# Reshaping a minibinder against HicA

The binder covers a patch of HicA from *Syntrophobacter fumaroxidans* where β-strands, a helix and their connecting loops meet. This surface mixes nonpolar side chains with histidines and positively charged arginines and lysines. The binder is a helical protein of 93 residues, whose fourth helix lies along the site while its first helix touches one side.

Target sequence: MDGCTMNEEEGLDPAQRRTLYEILENSFRAKSGWDKVEGLFRALGAGFADNGDSRIQVFLNDVVAVFHRPYTQKEIHKGALMSVKRFLIQAGVAKPGE

Starting binder: MSAARRRRLRRRLRRLRRRYFAAAEAEEAGADVKKYFLDIYFQFKTLIAETGSTNAESFLKDVFPDDDDDDDLSELIDIYYGLKNIYLLAINQ

Computed backbone of the complex, before any changes:
Amino acid sequence: MDGCTMNEEEGLDPAQRRTLYEILENSFRAKSGWDKVEGLFRALGAGFADNGDSRIQVFLNDVVAVFHRPYTQKEIHKGALMSVKRFLIQAGVAKPGE
Amino acid sequence: MSAARRRRLRRRLRRLRRRYFAAAEAEEAGADVKKYFLDIYFQFKTLIAETGSTNAESFLKDVFPDDDDDDDLSELIDIYYGLKNIYLLAINQ
Repeated sequence: MDGCTMNEEEGLDPAQRRTLYEILENSFRAKSGWDKVEGLFRALGAGFADNGDSRIQVFLNDVVAVFHRPYTQKEIHKGALMSVKRFLIQAGVAKPGE
Repeated sequence: MSAARRRRLRRRLRRLRRRYFAAAEAEEAGADVKKYFLDIYFQFKTLIAETGSTNAESFLKDVFPDDDDDDDLSELIDIYYGLKNIYLLAINQ
């Protein structure tokens, strides 16, 4: 019954599990860069489609979201991290160790 | 667009941003905020339409055209897509 939980955590290294936990616990306080979030998405099994310049579509567990990927590797704005949290929850991703 | 119009649009967008984060904070606390996000989304779309634009990114680049505006531009684009994602999910039900 818990195959989804095992799949979600099985592909994450400790830093990725921490990043996931922080985003799901409180996206207002979380700090991350797009590189780390993208790596987290890939480790969770997400697919990606590039819609051109700075936009990227992400697909996970039949949920789709669009994100704006900045040209530079700057800290992701709080608004984008909130969208990441919402997307992960909608895709059925649970906090590690819960 | 004129400088005066740009200033008015910036003020209205900053108000939408404040409402977005207030709703998001309430959501973190467990409140049902879907209605508030949708209201903000449609107000955002109204601003875009008032300029004759059909493209949110182009609209926001016109309001925030300078290099020192890049953080505001990027954040508002993120907020717009967050709102659009909420809307698209809502209409698929």

All structures and outcomes here are computed predictions, not measurements. Each round mutates the parent, meaning the best design so far, and is judged against it. Mutations always refer to the binder.

## Round 1: K84F

Binder Lys84, on helix 4, has no stable contact with HicA. With phenylalanine in its place, computed binding goes up sharply, and the mutant becomes the parent. The new ring rests against target Val66, probably extending the nonpolar cover over this strand in a way that a flexible, charged lysine cannot.

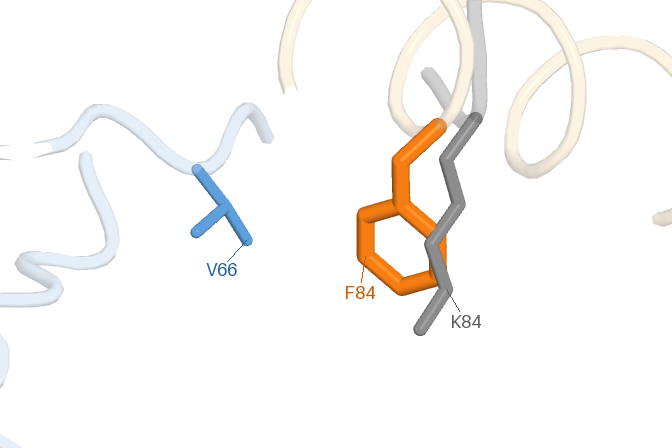
K84F beside target Val66, with the old side chain gray, the new one orange and target residues blue. Here and below, any dashes link polar atoms that lie close in one sampled model; the text counts only contacts that most of the models share.

## Round 2: N85D

Next door, binder Asn85 touches target Ala65 and Val66 and hydrogen-bonds to the Val66 backbone. Aspartate sends computed binding far down. It keeps the backbone bond and the Ala65 contact but no longer nestles against Val66. The shapes are nearly identical, so the likely cost is burying a charge or losing the amide's hydrogen-bond donor.

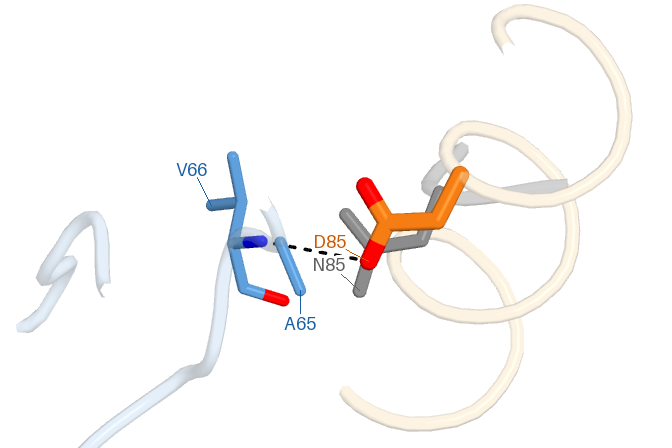
N85D with target Ala65 and Val66.

## Round 3: Y81K

Binder Tyr81, in the middle of helix 4, lies across target Arg55, Val66 and His68. When it becomes lysine, computed binding goes down steeply. The mutant cannot be placed reliably, so its contacts are unknown. Plausibly, lysine both removes a broad aromatic surface and brings positive charge near Arg55.

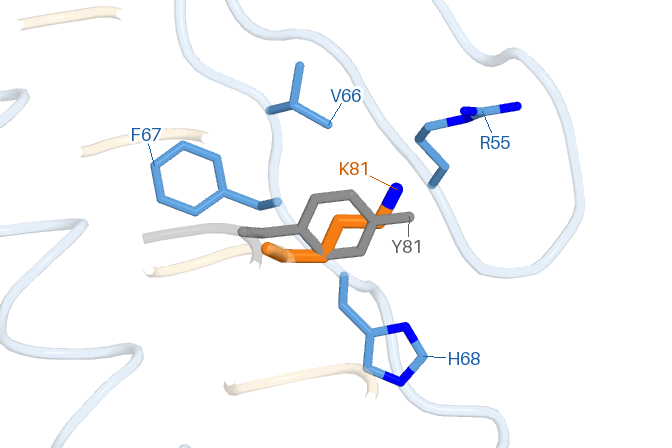
Y81K with target Arg55, Val66, Phe67 and His68.

## Round 4: G82D

Binder Gly82, on helix 4, only grazes target Ser83 and Arg86. Computed binding goes down with aspartate here, even though it hydrogen-bonds to Ser83 and forms a salt bridge with Arg86. Nearby, binder Asn85 gains a bond to Ser83, and binder Tyr20 replaces Phe21 against target Gly79. Fitting a side chain into this space may cost more than the new bonds return.

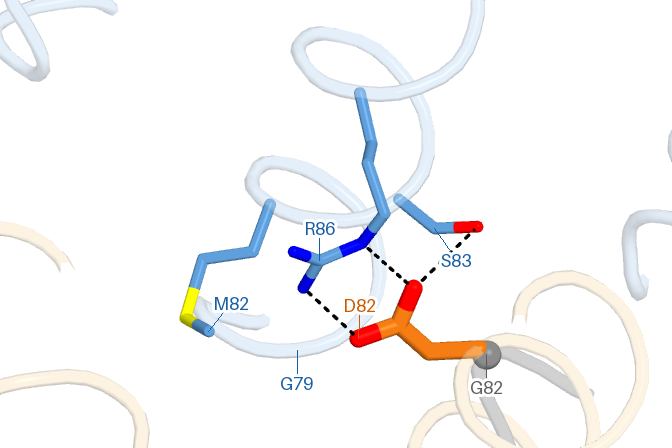
G82D with target Gly79, Met82, Ser83 and Arg86.

## Round 5: I77F

Binder Ile77, also on helix 4, leans against target His68. Changing it to phenylalanine makes computed binding go up, and the mutation joins K84F in the parent. The partner is still His68, which suggests that a flat aromatic ring fits the histidine better than a branched aliphatic chain does.

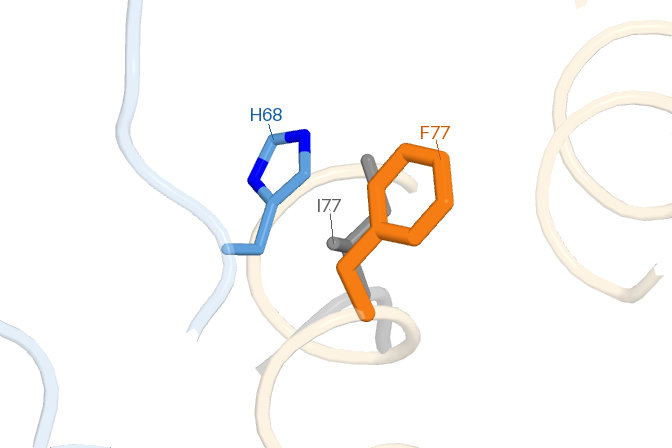
I77F beside target His68.

## Round 6: F77Y, F84M and Q93N

Binder Phe77 touches target His68, binder Phe84 touches target Val66, and the binder's terminal Gln93 has no lasting partner. Together, these mutations bring computed binding down. Tyr77 and Met84 keep the same partners and Asn93 remains free, so the contacts do not explain the loss. The added hydroxyl or the more flexible methionine could be responsible.

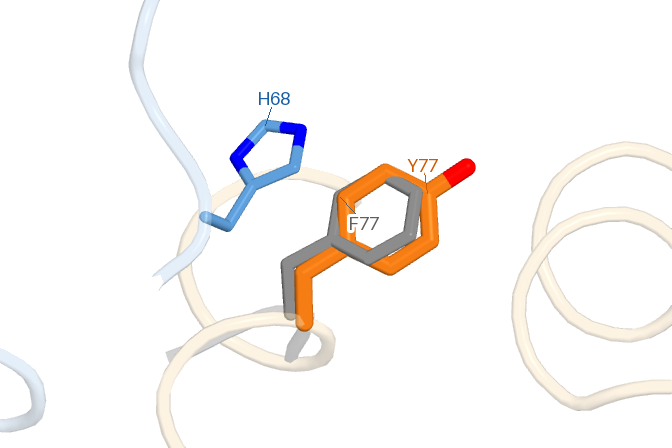
F77Y beside target His68.

## Round 7: T54S, Y80F and F84V

Neither Thr54, in a binder loop, nor Tyr80, on binder helix 4, holds on to the target, while Phe84 covers target Val66. Computed binding goes down for this combination. None of the new residues makes a stable contact, although binder Tyr20 and Glu75 pick up target Arg86 and His77, respectively. Valine is probably too short to reach Val66, but its effect is not isolated.

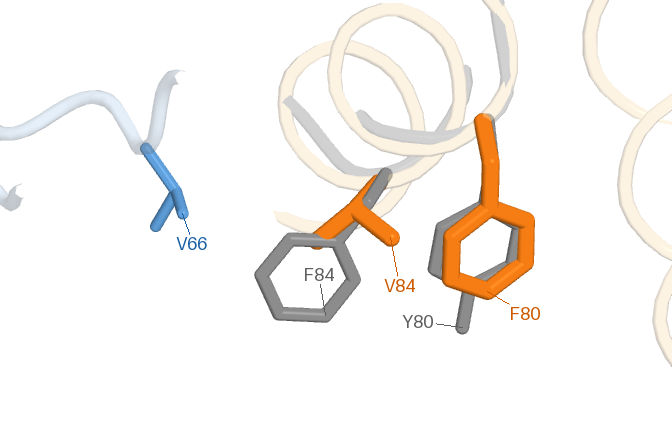
F84V and Y80F with target Val66.

## Round 8: G82D

The mutation returns in a parent that now carries Phe77, where Gly82 still just brushes target Ser83 and Arg86. Again, computed binding goes down. Aspartate bonds to both residues as before, but binder Phe21 leaves target Gly79 and Met82, and binder Glu28 switches from target Lys85 to Lys78. This rearrangement of helix 1 contacts may offset the local gain.

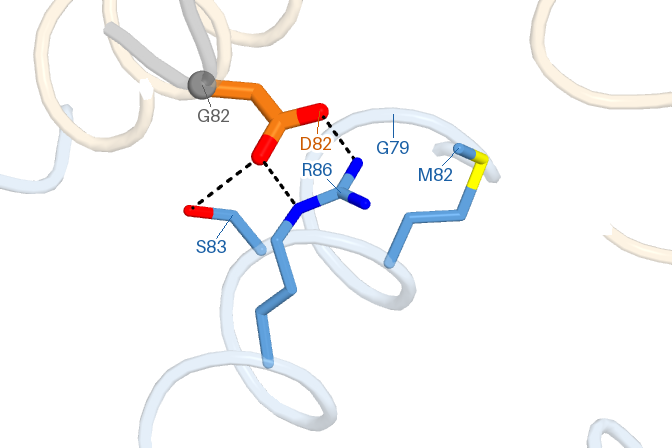
G82D among target Gly79, Met82, Ser83 and Arg86.

## Round 9: A24K, F37D and D70N

In the binder, Ala24 on helix 1 touches target Met82, Phe37 on helix 2 skims target Arg86, and Asp70 on helix 4 pairs with target Lys74. Computed binding goes down a long way.

Lys24 reaches target Phe28 and Met82 but puts positive charge close to Arg86. Asn70 loses the salt bridge, Asp37 stays marginal, and binder Tyr20 slips off Met82. Repulsion and lost contacts may both contribute.

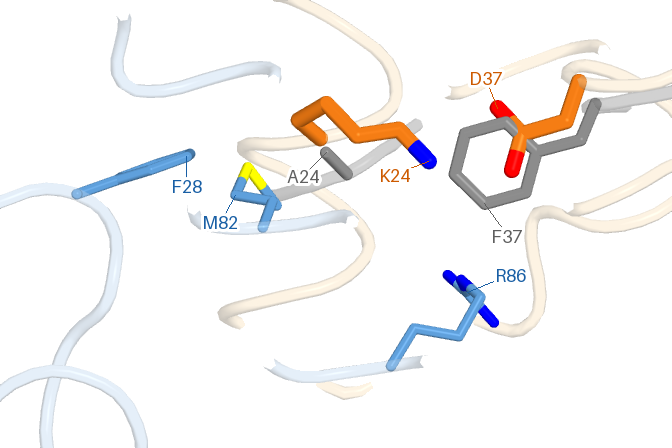
A24K and F37D with target Phe28, Met82 and Arg86.

## Round 10: R5E, S74D and G82D

Binder Arg5, on helix 1, has no regular target partner. On helix 4, Ser74 lightly touches target His77, as Gly82 does target Ser83 and Arg86. Computed binding goes up, and all three mutations enter the parent.

Asp74 hydrogen-bonds to target His68 and Thr72 and to the backbone of target Tyr71 and Thr72, fitting closely against Pro70 in the same loop. Asp82 makes its familiar bonds, while Glu5 stays out of contact. A carboxylate suits a loop offering hydrogen-bond donors, and G82D alone was unfavorable, so Asp74 is a plausible source of the gain. This round cannot separate the three, however.

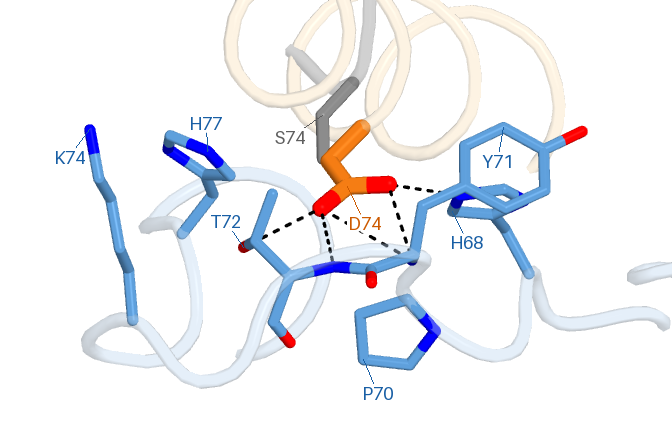
S74D with target His68, Pro70, Tyr71, Thr72, Lys74 and His77.

## Round 11: D71N

Binder Asp71, early in helix 4, lies against target Lys74 and hydrogen-bonds with target His77, partly through backbone. Asparagine drives computed binding sharply down. It still bonds to His77, but the backbone bond and Lys74 contact disappear, and binder Asp70 leaves target Tyr71. The negative charge probably helps seat this end of the helix beside the lysine-bearing loop.

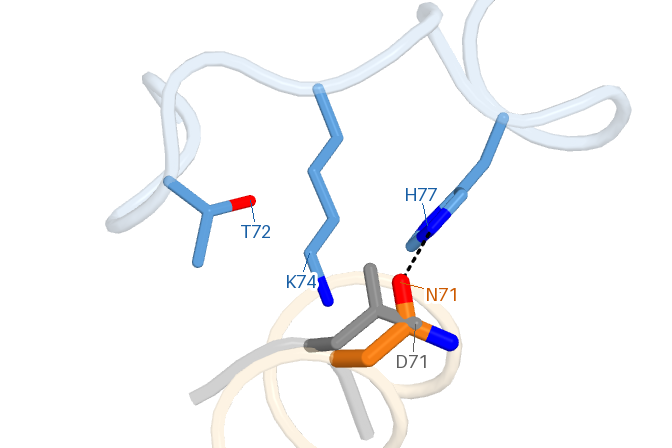
D71N with target Thr72, Lys74 and His77.

## Round 12: E57M, K61A and F84A

On binder helix 3, Glu57 forms a salt bridge with target Arg55 while sitting near the like charge of target Asp53, and Lys61 grazes target Tyr71. Binder Phe84 covers target Val66. With all three replaced, computed binding goes down heavily.

Met57 touches Arg55 without pairing charges, and neither alanine reaches the target. Any relief from Asp53 seems outweighed by losing the salt bridge and the aromatic cover, though their shares are unknown.

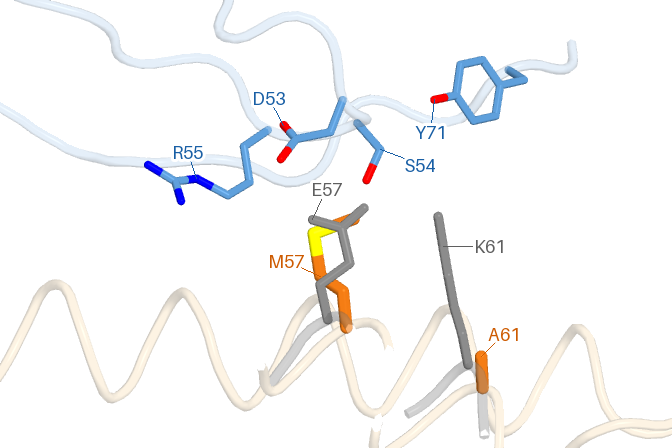
E57M and K61A with target Asp53, Ser54, Arg55 and Tyr71.

## Round 13: D82H

Binder Asp82 hydrogen-bonds to target Ser83 and pairs with target Arg86. Histidine takes computed binding down. Its ring touches target Met82 and Ser83 and hydrogen-bonds to Arg86, but the salt bridge is gone. If this space is tight, as the glycine comparisons suggest, histidine adds bulk without the compensation of a negative charge.

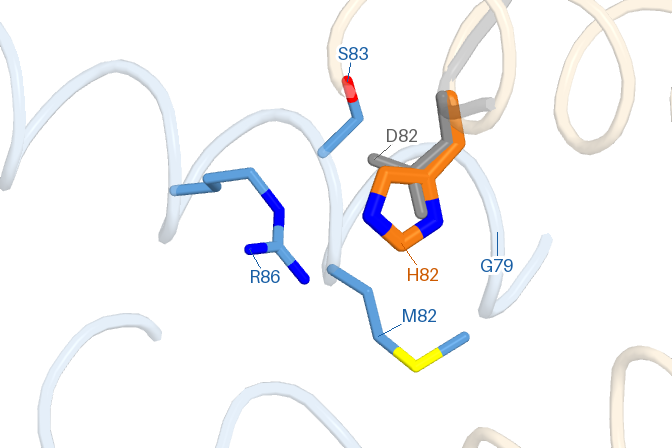
D82H with target Gly79, Met82, Ser83 and Arg86.

## Round 14: E27D, E57Q and D74E

Binder Glu27, on helix 1, pairs with target Arg86, binder Glu57 pairs with target Arg55, and binder Asp74 grips the target from His68 to Thr72. Computed binding goes down after these substitutions.

Asp27 keeps its salt bridge, whereas Gln57 trades its own for a hydrogen bond to target Ser54. Glu74 retains the loop's backbone bonds but loses those to the His68 and Thr72 side chains. Either the missing charge or the longer acid could explain the decline.

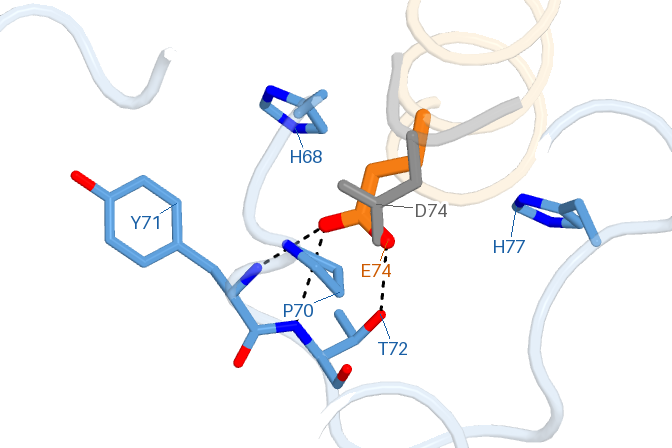
D74E with target His68, Pro70, Tyr71, Thr72 and His77.

## Round 15: D74Q

Here binder Asp74, with its bonds to target His68, Thr72 and the loop backbone, changes alone. With glutamine, computed binding goes down. Gln74 bonds to His68 and touches target Pro70 and His77, but the bonds to Thr72 and the backbone vanish. Binder Asp71 also shifts from His77 to a salt bridge with target Lys74. The loop appears to prefer a short carboxylate.

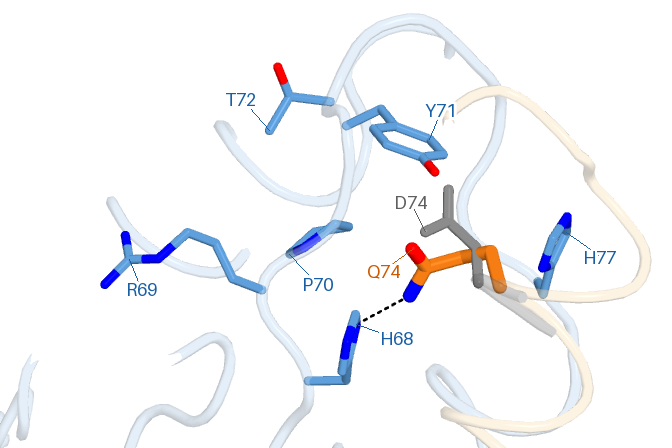
D74Q with the target stretch from His68 to Thr72, and His77.

## Round 16: L89I

Binder Leu89, near the end of helix 4, rests against target Gln90. Isoleucine leaves computed binding essentially unchanged, and the parent keeps leucine. Ile89 meets the same residue, so this edge of the interface seems indifferent to where the side chain branches.

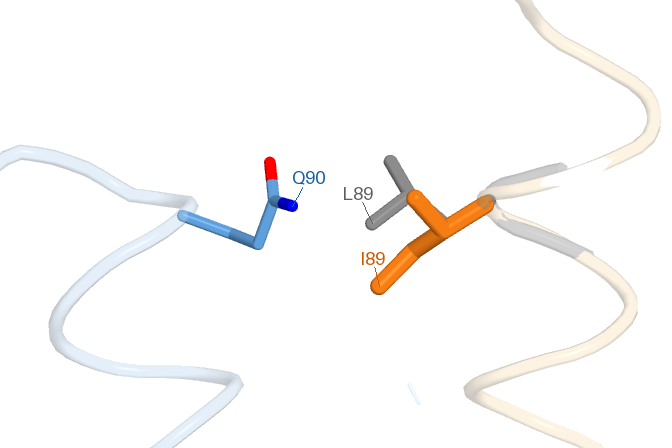
L89I beside target Gln90.

## Round 17: N85S

Binder Asn85 now touches target Ala65 and hydrogen-bonds to both the target's Val66 backbone and Ser83. On mutation to serine, computed binding goes down markedly. Ser85 keeps the strand contacts but loses Ser83, and binder Glu28, Asp70 and Asp71 also lose contacts. Together with N85D, this suggests that the position needs both the reach and the neutral amide of asparagine.

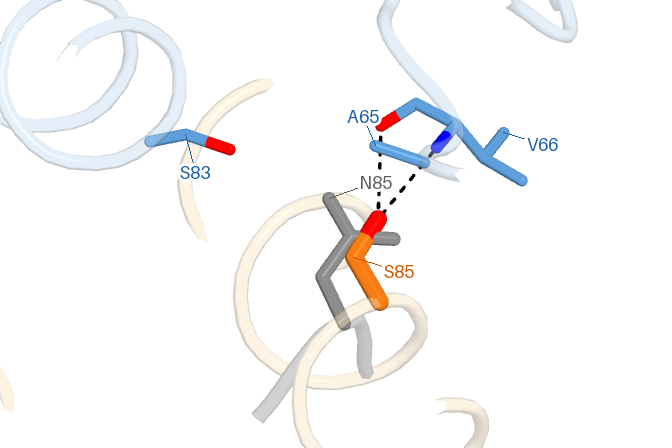
N85S with target Ala65, Val66 and Ser83.

## The resulting design

The best design is the one from round 10, carrying R5E, S74D, I77F, G82D and K84F. Its computed binding is far above that of the starting binder, and its interface is predicted with confidence.

Final binder: MSAAERRRLRRRLRRLRRRYFAAAEAEEAGADVKKYFLDIYFQFKTLIAETGSTNAESFLKDVFPDDDDDDDLDELFDIYYDLFNIYLLAINQ

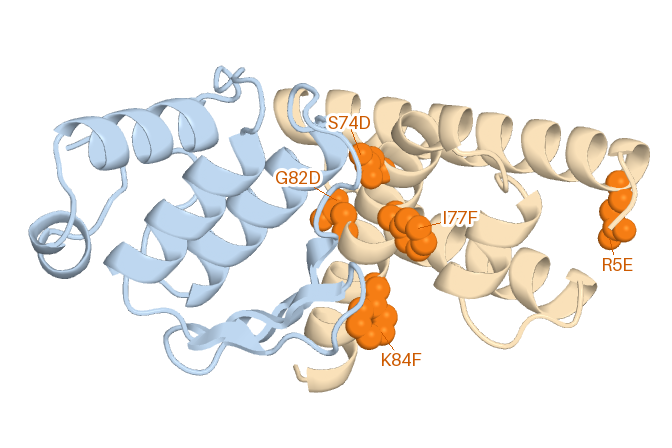
The final complex, with HicA pale blue, the binder pale orange and side chains that differ from the start shown as orange spheres.

## What HicA wants from a binder

The predictions favor an interface carried by helix 4. Aromatic rings at binder positions 77, 81 and 84 cover the target strands around His68, Arg55 and Val66. Beside them, asparagine at binder position 85 links the strand backbone to the target helix.

Around this core, the predictions favor well-placed acids. Aspartates at binder positions 71 and 74 engage the target loop and its histidines, and each does better than the amide tried in its place. Binder Glu27 and Glu57 meet target arginines, although neither is tested alone. Binder position 82 seems to suit small residues: glycine beats aspartate in single changes, and aspartate beats histidine, so a new salt bridge is no guarantee of better predicted binding. Position 89 accepts leucine or isoleucine.

The changes to avoid, by these predictions, are removing the core rings, charging or shortening binder Asn85, and neutralizing the loop-facing aspartates. Less certainly, the predictions also discourage adding positive charge beside target Arg86.